# Substitutions in a minibinder against an F-BAR domain-containing protein

The starting design was a 71-residue minibinder that laid two helices across a largely helical surface of its target, an F-BAR domain-containing protein from Euteleostomi.

Target sequence: MPEQQLLKPTEWSYCDYFWADKKDPQGNGTVAGFELLLQKQLKGKQMQKETSAFVRERIKIEDEYAKNLAKLSQNSLAAQEEGSLGEAWAQVKKSLADEAEVHLKFSAKLHSEVEKPLMNFRENFKKDMKKCDHHIADLRKQLASRHASVEKARKALTERQRDMEMKTQQLEIKLSNKTEEDIKRARRKSTQAGDDLMRCVDLYNQAQEERAGNSRRVIWMAQLGNPKYSQAKKTDLQPRPCLQD

Starting design: GDGDDDDSEDDEIKELFEETNEELKKLMQSIIDFFKQWLEDNKGPPSGALVRWLKNMIKVFQAMKDEGLFF

The binder's first helix ran from target H135 and R217, past F121, to F106. Its second helix met target T51 and F54, and its C-terminal tail lay against target F125. All structures and binding effects described here were computed and would need confirming by experiment. Each mutant was built from and compared with the baseline, the best design up to that point.

## L69V

L69V was predicted to leave binding essentially unchanged. In the tail, valine kept the contact with target F125 and the backbone hydrogen bond to G225, but lost target F121 and the hydrogen bond to Q48, suggesting that these were dispensable.

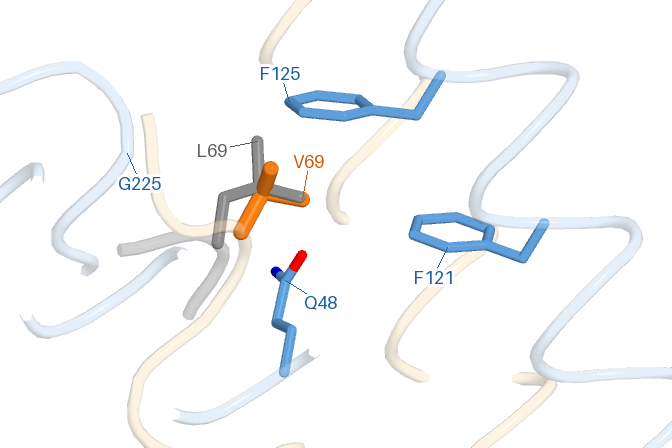
L69V, with the old side chain in gray, the new one in orange, and target Q48, F121, F125 and G225 in blue. These views use one predicted model apiece and draw its polar contacts as dashes; a bond that most other predictions lack is treated as absent in the text.

## G68E and L69P

Together, G68E and L69P were computed to be neutral. Binder E68 only grazed the target. Proline, which has no backbone NH, lost leucine's hydrogen bonds and aromatic neighbors and rested on target G225 and N226. Binder F71 reached target F125, perhaps compensating.

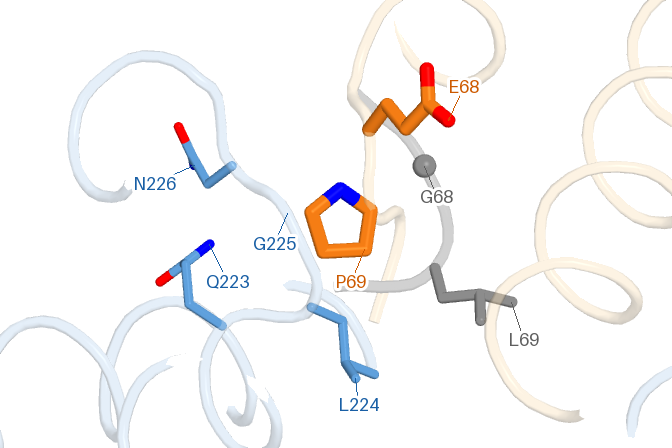
G68E and L69P near target L224, G225 and N226, with the old binder overlaid on the new pose.

## F61D and F70L

Combining F61D with F70L was predicted to weaken binding, and neither was kept. In the second helix, F61 had contacted target T51 and L118, whereas aspartate found no stable partner. Binder L70 lost phenylalanine's packing against target Q41, K45, F125 and G225. A charge probably suited the largely nonpolar site of F61 poorly, though either substitution could have contributed.

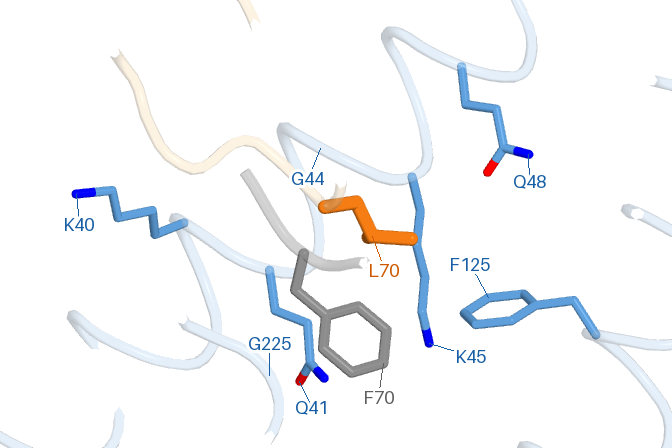
F70L among target Q41, K45, F125 and G225.

## K14R

No appreciable affinity change was expected from K14R. Arginine in the first helix stayed against target W220 but left L224. Salt bridges from binder D6 to target R217 and binder D10 to target K234 also disappeared, apparently at little cost.

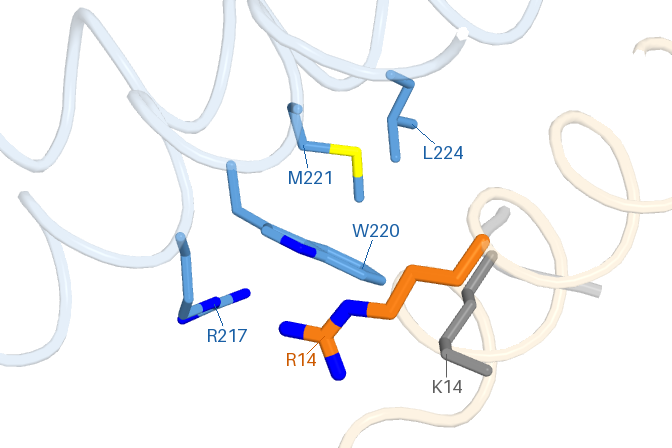
K14R beside target R217, W220, M221 and L224.

## D10N

The computed effect of D10N was negligible. Asparagine preserved the hydrogen bond to target H135 while giving up salt bridges to R217 and K234 and packing against W220 and M221. Charge at this position therefore seemed unnecessary.

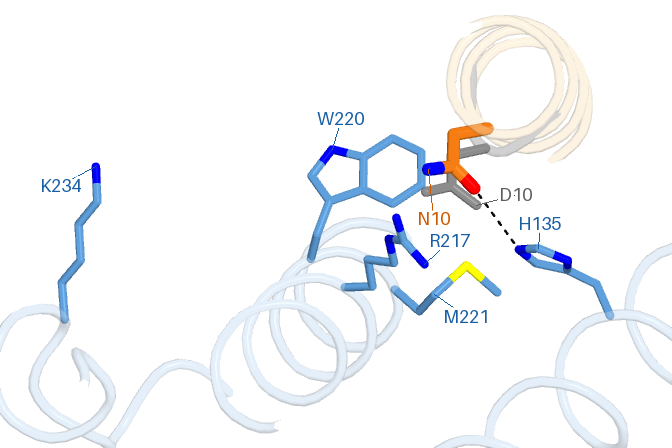
D10N with target H135, R217, W220, M221 and K234.

## L24Y

L24Y was expected to enhance affinity and became the baseline. Both side chains met target F121 from the middle of the first helix, but an aromatic ring may have fitted that phenylalanine better. Elsewhere, binder W38 gained target K109, and the tail reached target M129 and K40 while losing its hydrogen bond to G225.

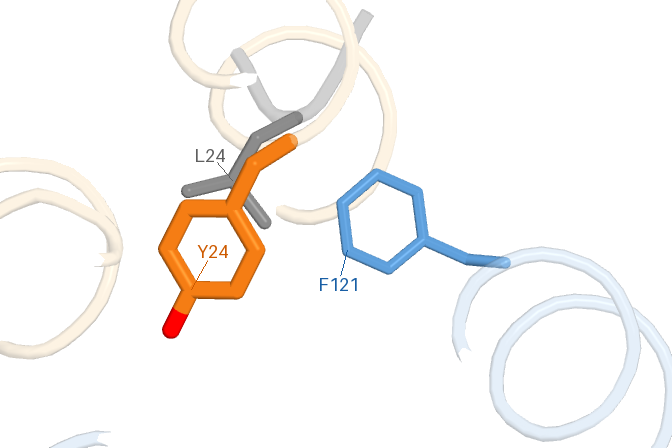
L24Y next to target F121.

## P46L and L54I

The mutant carrying P46L and L54I was computed to be favorable, so both were carried forward. L46, in the loop between the binder's helices, brushed target V102, while I54 kept leucine's contact with target F106. Binder F35 and W53 now also reached F106, and binder P45 met V102. Closer packing around this hydrophobic patch may explain the gain, but neither substitution was tested alone.

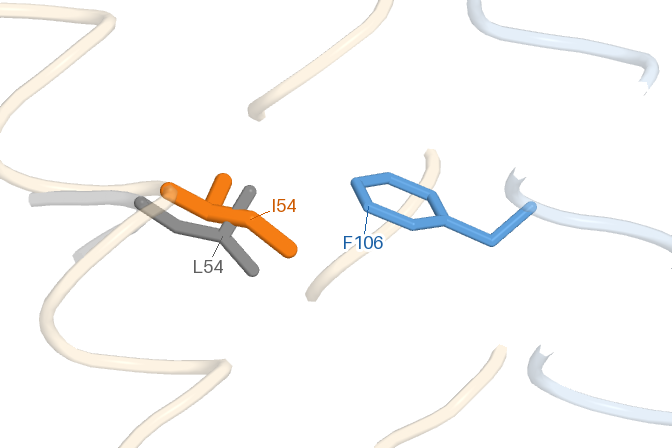
L54I against target F106.

## D6A and D10L

Predicted binding held steady with D6A and D10L. Both salt bridges to target R217 and the hydrogen bond to H135 were lost, while leucine settled against target L139 and R217. Nonpolar packing may have replaced the polar interactions, or these may have contributed little.

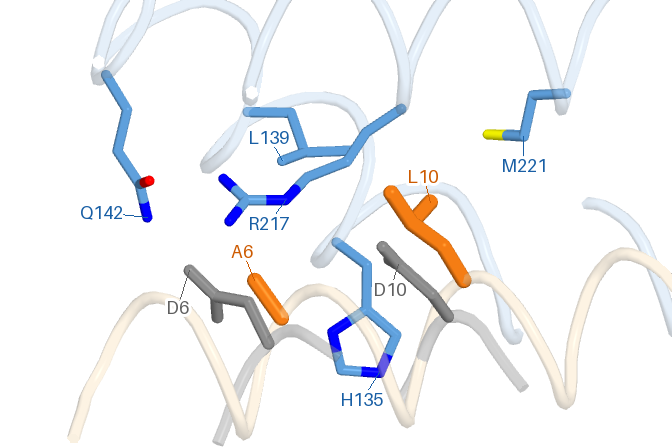
D6A and D10L near target H135, L139 and R217.

## E9I and F70L

E9I with F70L made little difference to expected affinity. Isoleucine touched target H135 as glutamate had, and binder position 70 traded target F125 and M129 for G44 and Y229. Binder F71 took up M129. This tolerance pointed to F61D as the likelier cause of the earlier loss, although the backgrounds differed.

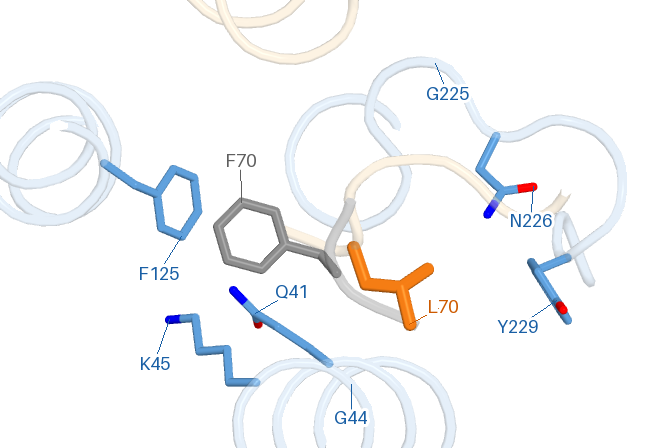
F70L with target G44, F125 and Y229.

## T20R

T20R was computed to be neither favorable nor unfavorable. From the first helix, arginine formed a salt bridge with target D128 and retained F125, but lost F121. Binder F70 also left target F125 and M129, so lost packing may have offset the new charge pair.

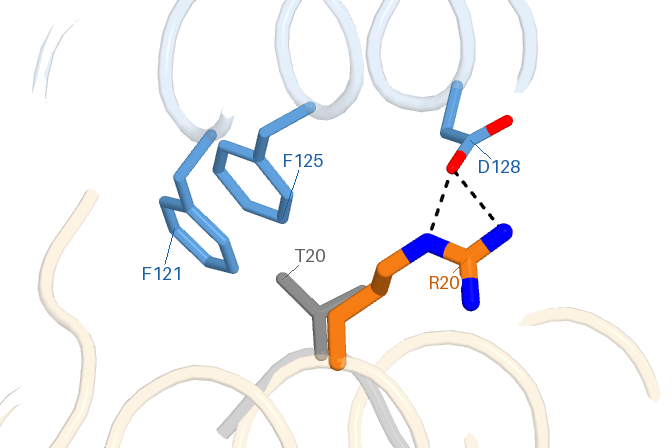
T20R beside target F121, F125 and D128.

## Y24F

Affinity was expected to stay similar with Y24F, and the baseline kept tyrosine. Phenylalanine maintained the contact with target F121 and added Q48. This suggested that the ring, more than the hydroxyl, gave tyrosine its advantage over leucine.

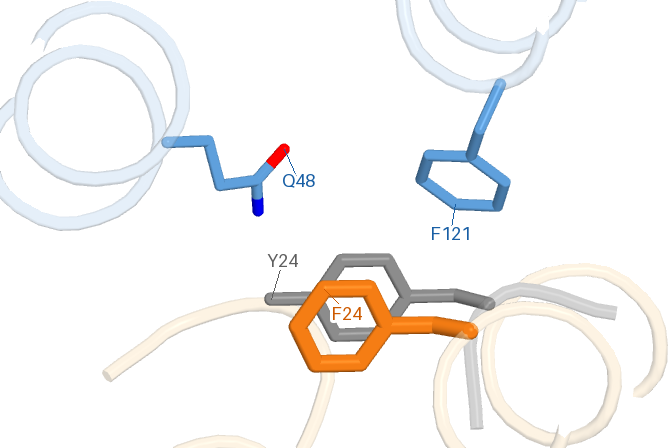
Y24F with target Q48 and F121.

## P45K

P45K was predicted to strengthen binding and joined the baseline. Like proline, lysine in the connecting loop lay against target V102, and binder M64 gained target Q48. These contacts did not clearly explain the result; removing proline's backbone constraint may have let the helices settle better.

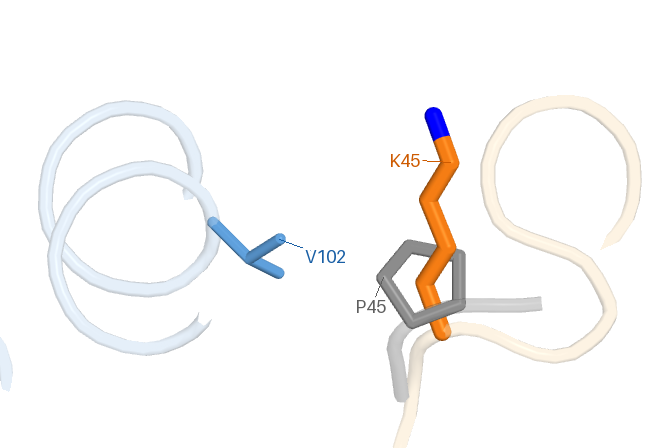
P45K next to target V102.

## K14E and W38Y

K14E and W38Y together left predicted binding about level. Despite the reversed charge, E14 still met target W220 and L224, presumably through its carbon chain. At the far end of the first helix, tyrosine kept target F106 and K109 but lost K105, so a smaller ring seemed sufficient.

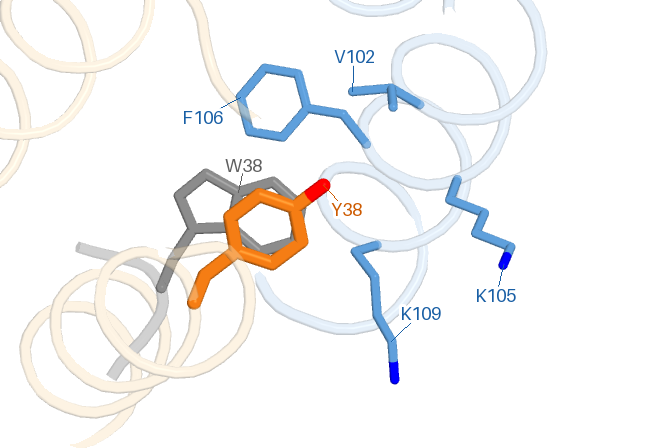
W38Y among target V102, K105, F106 and K109.

## T20K and E67Q

The pairing of T20K and E67Q was computed to be neutral. Lysine, like arginine before it, exchanged contact with target F121 for a salt bridge to D128. Position 67, ending the binder's second helix, only skimmed the target with either side chain.

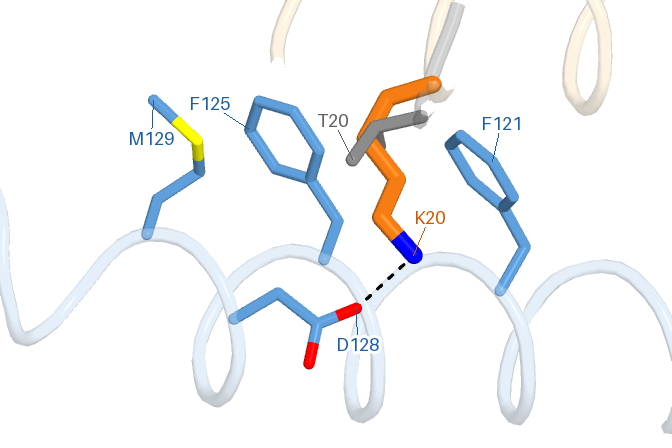
T20K near target F121, F125, D128 and M129.

## E23W and F35M

E23W with F35M was not expected to shift affinity, and the baseline stood. In the first helix, tryptophan made fuller contact with target F121 and reached N124. Methionine, however, lost target F106 and only lightly touched L110 and V114. A gain and a loss may have cancelled, or both effects may have been small.

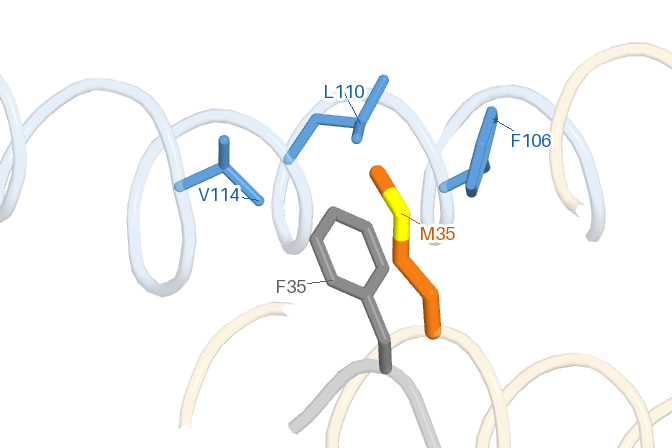
F35M beside target F106, L110 and V114.

## L24Y, P45K, P46L and L54I combined

The best design was the P45K mutant, which also carried L24Y, P46L and L54I. It was predicted to bind far more strongly than the starting design, and its interface was modelled with confidence.

Final sequence: GDGDDDDSEDDEIKELFEETNEEYKKLMQSIIDFFKQWLEDNKGKLSGALVRWIKNMIKVFQAMKDEGLFF

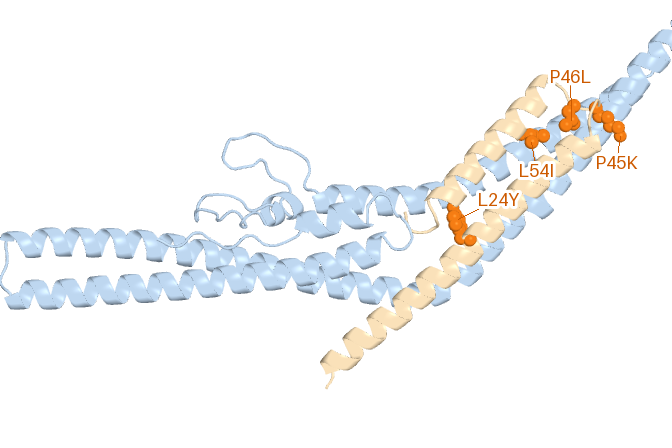
The final complex, with the target in pale blue, the binder in pale orange and the substituted side chains as orange spheres.

## What the predictions favored

The predictions favored a long hydrophobic face. Binder I13, L16 and F17 covered the region around target M129 and C132, while binder L27 and I31 met target L118. Binder position 24 did best with an aromatic ring, tyrosine or phenylalanine, against target F121. Binder F35, W38, L50, W53 and I54 surrounded target F106 with aromatic and aliphatic side chains. In the adjoining binder loop, lysine was preferred to proline at 45, and leucine at 46 was favored jointly with I54.

The main thing to avoid appeared to be replacing binder F61, the large nonpolar partner of target T51 and L118, with a small charged residue, although that evidence came from a double mutant. Adding salt bridges to target D128 brought no predicted gain, and removing those to target R217 carried no evident cost. The binder's acidic N-terminal region and its tail both accepted varied side chains.